Engineer: Which surface of the target does the binder cover?

Analyst: A stretch of strand and loop, along with the helix that follows it. The target is a prolyl 4-hydroxylase alpha subunit Fe(2+) 2OG dioxygenase domain-containing protein from Candidatus Pelagibacterales, and the binder is a 63-residue minibinder with two helices. Every structure and binding effect here comes from computational prediction, not measurement.

Engineer: The target sequence is: MKTIDNFLDQKIFNKILSVILEAKFPWNFVNGKSKLQDGDFQFTHLFVDDGGQIVSPYYKIILPILKKIDPKSTYRVKANLTTKKEINKKSLMHVDTNLENIKTAVFYCNDNNGSTLFQNGKKVTSKANRIVIFDGHQKHCGVDCTDENIRVVINFNFYEK

The starting binder is: MLSKDRKEKIKIIRAQIRELGRRLLRLEREIDSTDDPEKAASAKAERDKIADQIADLIKELNS

Structure prediction before any mutation:
């Protein structure tokens, strides 16, 4: 597991953040977080669908992140937005995909007291312009924030060089 | 049920998007690696043009 602070140049990071928070940026409501209709919800934006298929007209905005990760190939890129909770609510422990040798990265878009919690008890707190990179077989979950209106991350699943 | 012509058009558009996506990553690396401001500006303009082409193809795919 590798955590990097100040991952992008600040001007580049600020541009990405401004685009995903514009009123016209398409966030999709999902009636479920860990499973469909599980009593929770979130918002998503899919940039790259399973198998590396580019599906978003906003794909350009994640190129600075992909360039710096420098993957052999990209499998999936998805942004998640969750709303403020009364407690630091955990989602279900999971892996993003069961593909062999796949890596996962979480890029944090805003400061908040939410986090990514790993099955081994390690925790990475949400900090703007931070990325964490880990083996795709490591189970993890998102932890919702209580101190900001939203928690925004961009998830990457990819193969390393 | 999609027609045979529609299925073939979708396949062609997806292939075009994949190739343009590979070109975008190559251009993004070129922009960082050049020390010539005119080459960097030209690569940025081409990157933005290709990004617009991808956006148009996605709209066509979803229409």
């Amino acid at each position: 597991m590798k955590t990097i602070d100040n991952f992008l140049d600040q001007k580049i990071f600020n541009k990405i953040l401004s685009v995903i928070l514009e009123a016209k940026f398409p966030w999709n409501f999902v009636n479920g977080k860990s499973k469909l209709q599980d009593g929770d919800f979130q918002f998503t934006h899919l940039f790259v669908d399973d198998g590396g298929q580019i599906v978003s007209p906003y794909y350009k905005i994640i190129l600075p992140i992909l360039k710096k990760i420098d993957p052999k190939s990209t499998y999936r890129v998805k942004a998640n937005l969750t709303t403020k909770k009364e407690i630091n609510k955990k989602s279900l422990m999971h892996v993003d995909t069961n593909l062999e040798n796949i890596k996962t990265a979480v890029f944090y878009c805003n400061d908040n007291n939410g986090s990514t919690l790993f099955q081994n008890g390690k925790k990475v707190t949400s900090k703007a312009n931070r990325i964490v990179i880990f083996d795709g077989h490591q189970k993890h979950c998102g932890v919702d924030c209580t101190d900001e209106n939203i928690r925004v991350v961009i998830n990457f699943n990819f193969y390393e060089k | 049920m999609l027609s045979k012509d529609r299925k073939e058009k979708i396949k062609i558009i997806r292939a075009q998007i994949r190739e343009l996506g590979r070109r975008l990553l190559r251009l993004e690396r070129e922009i960082d690696s050049t020390d010539d401001p005119e080459k960097a500006a030209s690569a940025k303009a081409e990157r933005d043009k290709i990004a617009d082409q991808i956006a148009d193809l996605i709209k066509e795919l979803n229409s």

Call the best design so far the template. The first design is E28L/D36S. E28, in the binder's first helix, lies against target L63 and forms a salt bridge with target K67, while D36 sits in a loop without lasting contact. Is this an upgrade for binding?

Analyst: No, it's a predicted downgrade, with no reliable placement on the target. Leucine cannot pair with the lysine's charge, which may matter, but the two swaps can't be separated here.

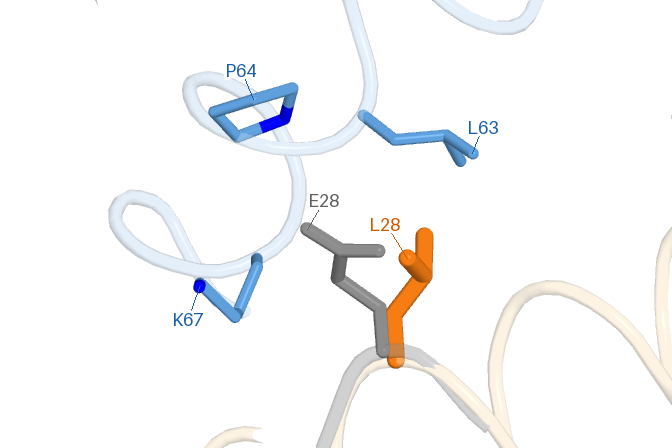
E28L overlaid on the template's pose near target L63, P64 and K67, with the old side chain gray, the new one orange and target residues blue. Each close-up shows one of several predicted models, with close polar atoms joined by dashes; the description keeps to bonds found in a majority of the models.

Engineer: Take L24F/I58L. Binder L24, in the first helix, touches target Y59 and L63. Binder I58, in the second, rests on the target's V55, S56 and P57 loop. Is it worth synthesizing for tighter binding?

Analyst: No, it is predicted to bind far worse, and its position becomes uncertain. The aromatic ring may crowd the target helix, or leucine may suit the loop poorly.

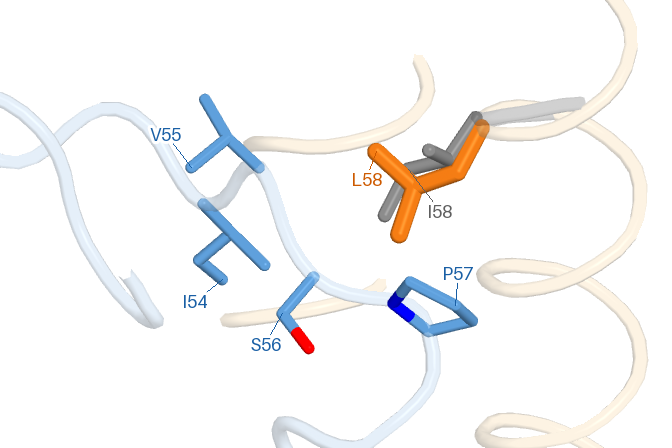
I58L overlaid on the template's pose near target I54, V55, S56 and P57.

Engineer: E28D/A51V changes the glutamate that pairs with target K67 and a second-helix alanine lying against target K60. Is complex formation favoured or disfavoured?

Analyst: Strongly disfavoured in the prediction, with no dependable docking. Aspartate keeps the charge but has less reach, and valine adds branched bulk at a close contact. Either could be responsible.

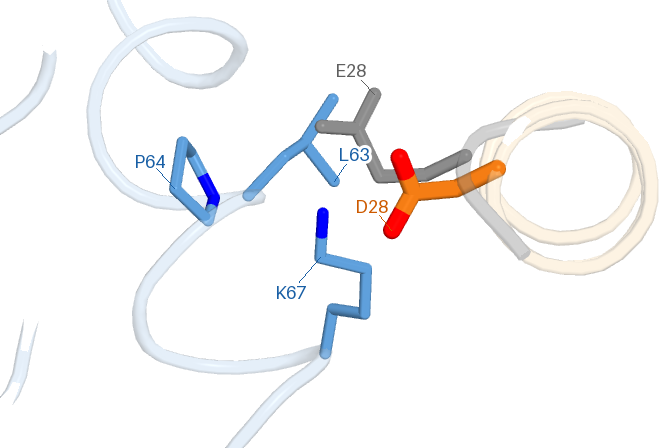
E28D overlaid on the template's pose near target L63, P64 and K67.

Engineer: Is A51L, replacing that same alanine against target K60, a gain-of-affinity swap?

Analyst: No, it reduces predicted affinity, and the binder finds no settled position. There is probably little room beside K60, which also forms a salt bridge with binder D48.

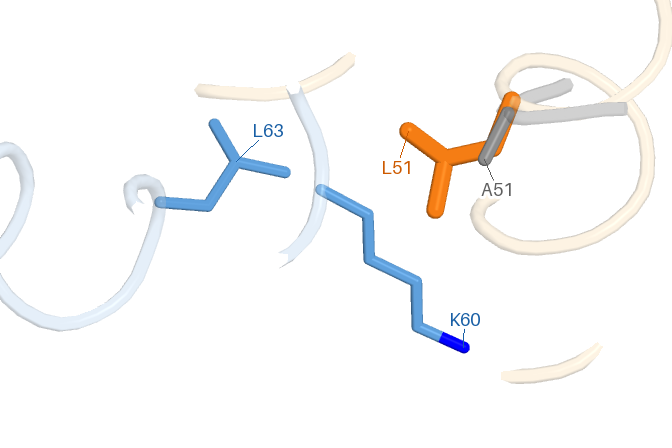
A51L with target K60 and L63.

Engineer: Now I54V/I58F, both in the second helix. The binder's I54 just grazes the target's own I54, and binder I58 covers target V55, S56 and P57. Is that an upgrade?

Analyst: No, it's a computed downgrade without a trustworthy pose. Phenylalanine may be too large for the loop, or valine may leave a gap, but the pair doesn't tell us which.

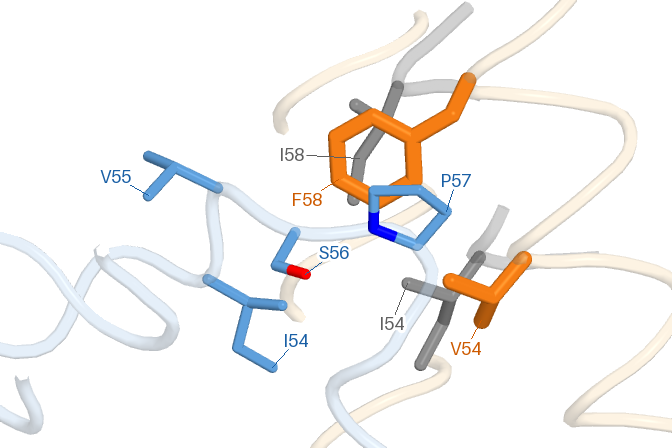
I58F and I54V with target I54, V55, S56 and P57.

Engineer: What about I58L alone, at that same contact with target V55, S56 and P57? Is it worth making?

Analyst: Yes, likely so: predicted binding improves, and it becomes the template. Leucine touches the same loop residues, so the contacts don't explain the gain. It may fit more comfortably because it branches farther from the backbone, which also suits a helix. This points to L24F as the likely problem in the earlier pair.

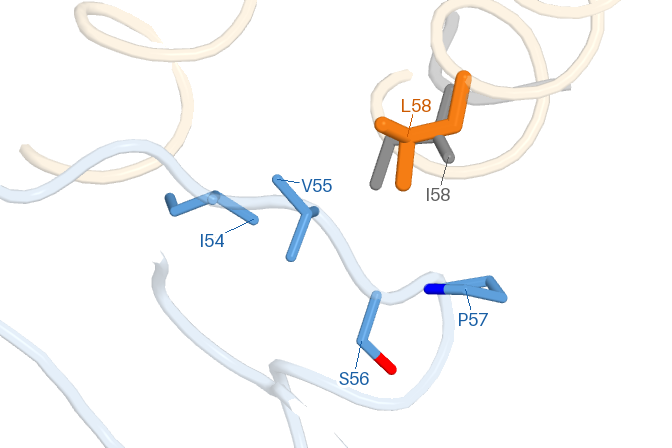
I58L with target I54, V55, S56 and P57.

Engineer: In this template, binder E28 touches target L63 and K67, though without the salt bridge. Does E28L alone favour the complex?

Analyst: It strongly disfavours the modelled complex, leaving no reliable pose. Even without a salt bridge, a negative charge near K67 may be useful, and leucine offers only a nonpolar surface.

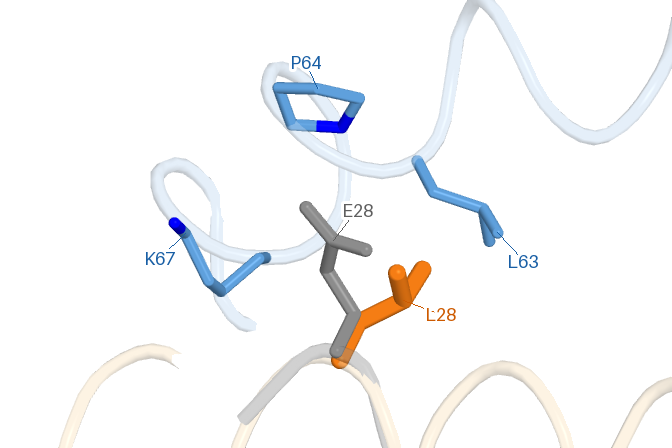
E28L overlaid on the template's pose near target L63, P64 and K67.

Engineer: R18, in the binder's first helix, has no persistent contact with the target. Does R18N gain affinity?

Analyst: No, predicted affinity is about unchanged, so the template stays. The asparagine does hydrogen bond to target Q53 and the backbone of target I54, and binder L25 now meets target L63. New hydrogen bonds may do little more than replace those made with water.

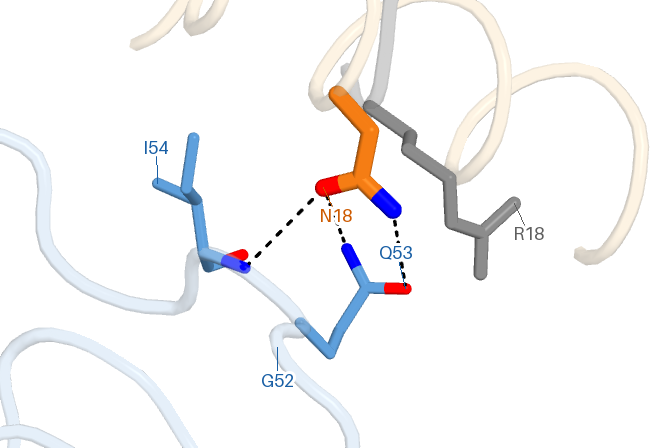
R18N with target G52, Q53 and I54.

Engineer: Consider R14M/E28I. Binder R14, in the first helix, leans on target Q53 and hydrogen bonds to the backbone of target I54. E28 again touches target L63 and K67. Is this an upgrade?

Analyst: No, it's a large predicted downgrade, and the docking is unresolved. Methionine can't donate arginine's hydrogen bond, and isoleucine removes the charge near K67. That resembles the E28L result, though either swap could contribute.

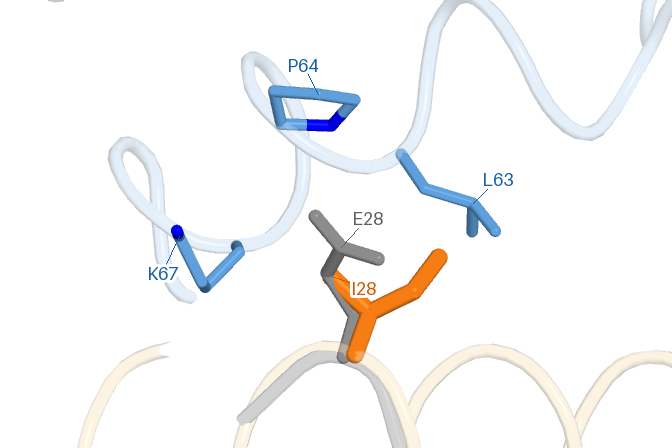
E28I overlaid on the template's pose near target L63, P64 and K67.

Engineer: L24A shortens the binder leucine that sits against target Y59 and L63. Would you synthesize it for tighter binding?

Analyst: Yes, it is predicted to bind far better and becomes the template. Alanine only brushes target L63, but binder L25 and R47 now both rest against that residue. My inference is that leucine at 24 holds the surfaces apart, and a small side chain lets its neighbours settle in. That also fits the poor showing of the design containing L24F.

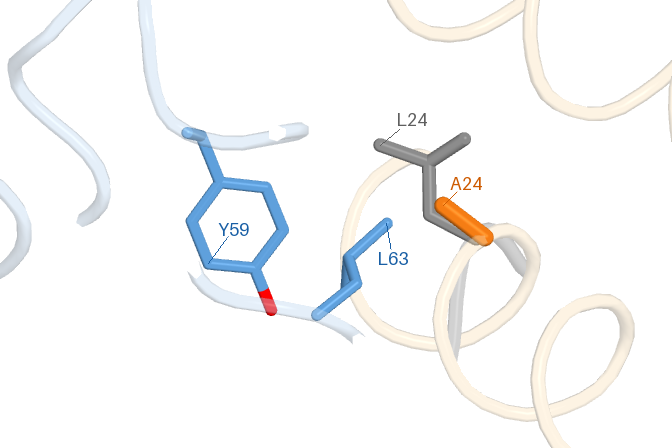
L24A with target Y59 and L63.

Engineer: Then R14K/R18N. In this template, binder R14 touches target Q53, and R18 has no regular partner. Is complex formation favoured?

Analyst: Favoured, according to the prediction, and both swaps join the template. K14 stays against target Q53 and makes a backbone hydrogen bond with it. N18 lies against Q53 too, hydrogen bonding to it and to the backbone of target G52 and I54. A short amide seems well suited to the strand's available polar groups. Still, R18N was neutral on an earlier template and R14K isn't tested alone, so the credit goes to the pair.

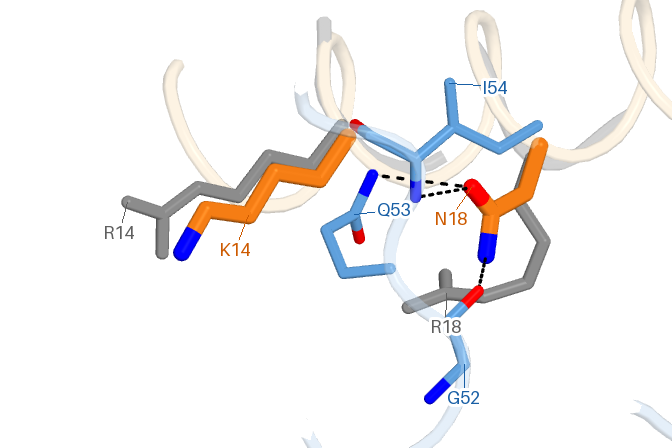
R18N and R14K with target G52, Q53 and I54.

Engineer: Binder E28 now touches target P64 as well as L63 and K67. Is E28L a gain-of-affinity swap in this setting?

Analyst: No, it sharply reduces predicted affinity, and again no convincing pose emerges. Nonpolar neighbours make leucine look reasonable, but glutamate can probably lay its carbon chain against them while keeping its charge near K67. Leucine, isoleucine and the shorter aspartate each lack part of that combination.

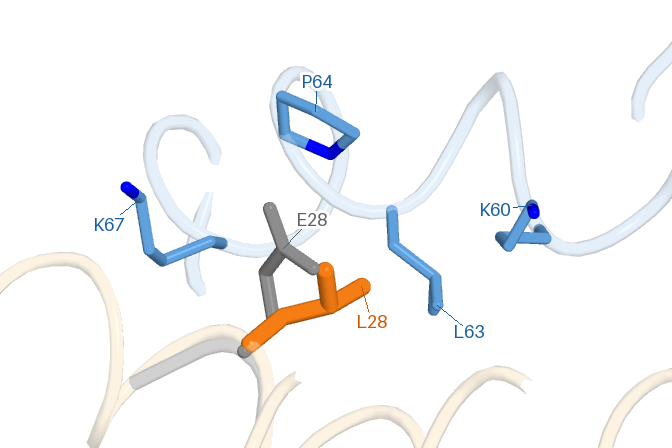
E28L overlaid on the template's pose near target K60, L63, P64 and K67.

Engineer: S63A alters the binder's last residue, which has no stable contact with the target. Is it an upgrade?

Analyst: No, it's a sideways move in the prediction and isn't kept. Alanine stays clear of the target too, so the lost hydroxyl presumably matters little.

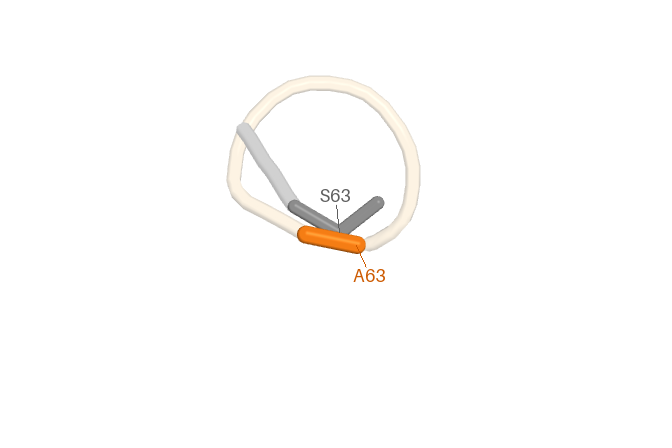
S63A, with no target residue close enough to be drawn.

Engineer: P37, at the start of the binder's second helix, also makes no sustained contact. Is P37E worth synthesizing?

Analyst: Probably not; predicted binding looks unchanged, and the template keeps proline. Glutamate finds no partner on the target, and both residues are generally comfortable in a helix's first turn.

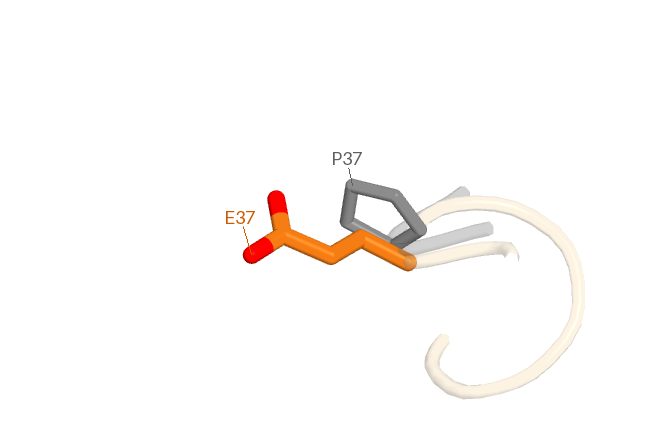
P37E, with no target residue near enough to show.

Engineer: Binder L25, in the first helix, now nestles against target L63, L66 and K67. Does L25T favour or disfavour the complex?

Analyst: It heavily disfavours the computed complex. Threonine only skims target Y59 and L63, and the contacts with L66 and K67 disappear. It is shorter and more polar, and either property could be costly on this largely nonpolar patch.

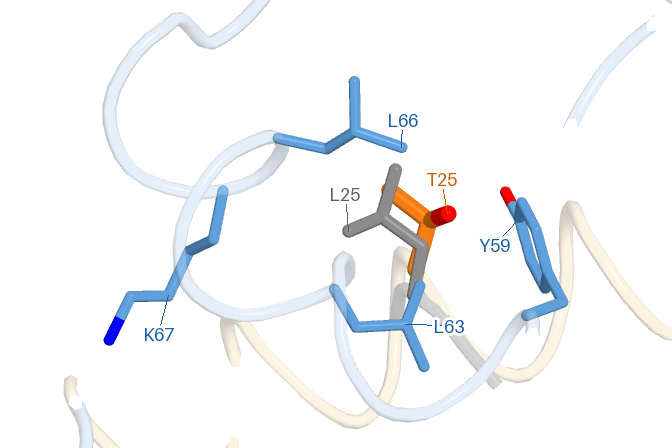
L25T with target Y59, L63, L66 and K67.

Engineer: L25V puts a nonpolar residue in place of the same leucine against target L63, L66 and K67. Does affinity improve?

Analyst: No, predicted affinity falls steeply. Valine keeps target L63, which binder A24 now also presses against, but loses L66 and K67. Since valine and threonine have similar shapes, the shared problem is probably short reach, perhaps with branching that suits a helix poorly.

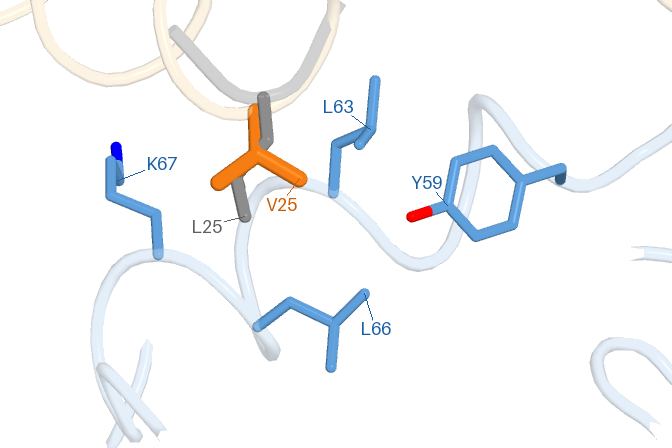
L25V with target Y59, L63, L66 and K67.

Engineer: The binder's I54 makes only glancing contact with target I54, S56 and Y59. Is I54V alone an upgrade?

Analyst: No, it's a major predicted downgrade, with no secure placement. Such light contacts don't explain so large a loss. The isoleucine may fill space between the binder's helices and help hold the binding face in shape.

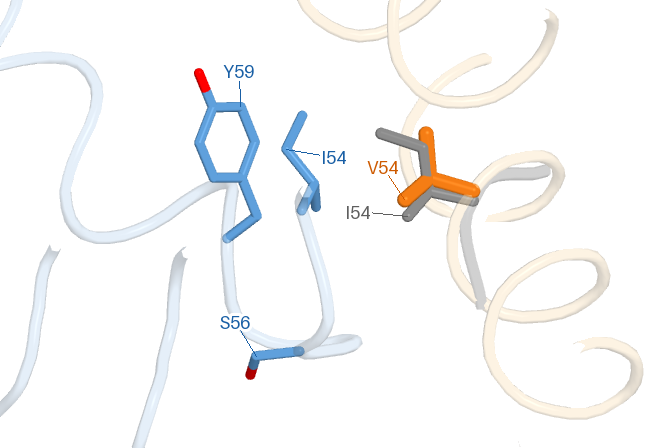
I54V overlaid on the template's pose near target I54, S56 and Y59.

Engineer: D32, at the end of the binder's first helix, lies against target K67 and forms a salt bridge with it. Is D32A worth making?

Analyst: No, it is expected to bind far worse, and the pose becomes unreliable. Alanine can't pair with the lysine, so that salt bridge probably helps anchor this end of the binder.

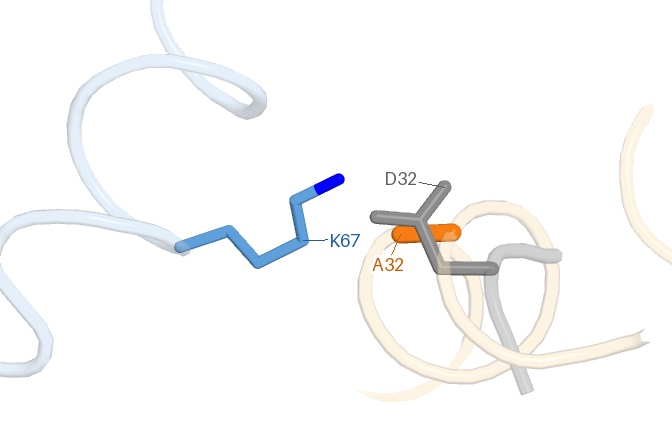
D32A overlaid on the template's pose near target K67.

Engineer: Which design is best overall?

Analyst: The one carrying R14K/R18N/L24A/I58L. It is predicted to bind far better than the start, with a confidently modelled interface.

Its sequence is: MLSKDRKEKIKIIKAQINELGRRALRLEREIDSTDDPEKAASAKAERDKIADQIADLLKELNS

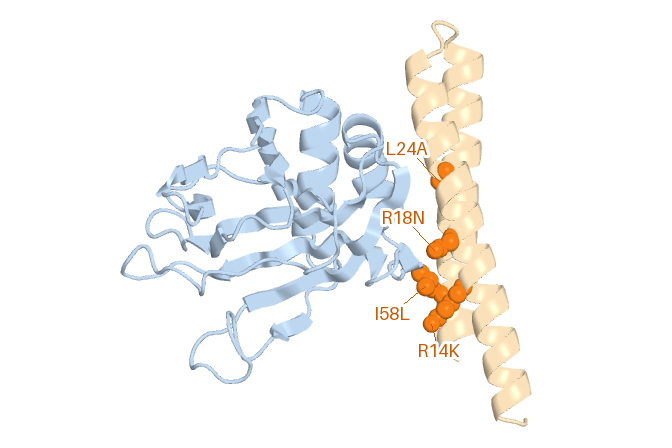
The whole final complex, with the target pale blue, the binder pale orange and side chains that differ from the start as orange spheres.

Engineer: So what does this target want from a binder?

Analyst: Along the target's G52 to I54 strand, the predictions favor binder K14 and N18 together for hydrogen bonding, with I17 against target I54. At the V55 to P57 loop, they favor leucine at binder position 58, with A55 beside target P57.

On the target helix, they favor a small residue at binder position 24 and a full-length leucine at 25 to reach target L63 and L66. Target K67 is best served by binder E28 and D32. In the final model, binder R29 also pairs with target D70 despite the like charge of target K161 nearby, while binder R47, D48 and A51 surround target K60. Of those four, only A51 is varied here.

The predictions argue against bulk at binder positions 24 and 51, shortening L25 or the binder's I54, and replacing the acids near target K67 with nonpolar residues.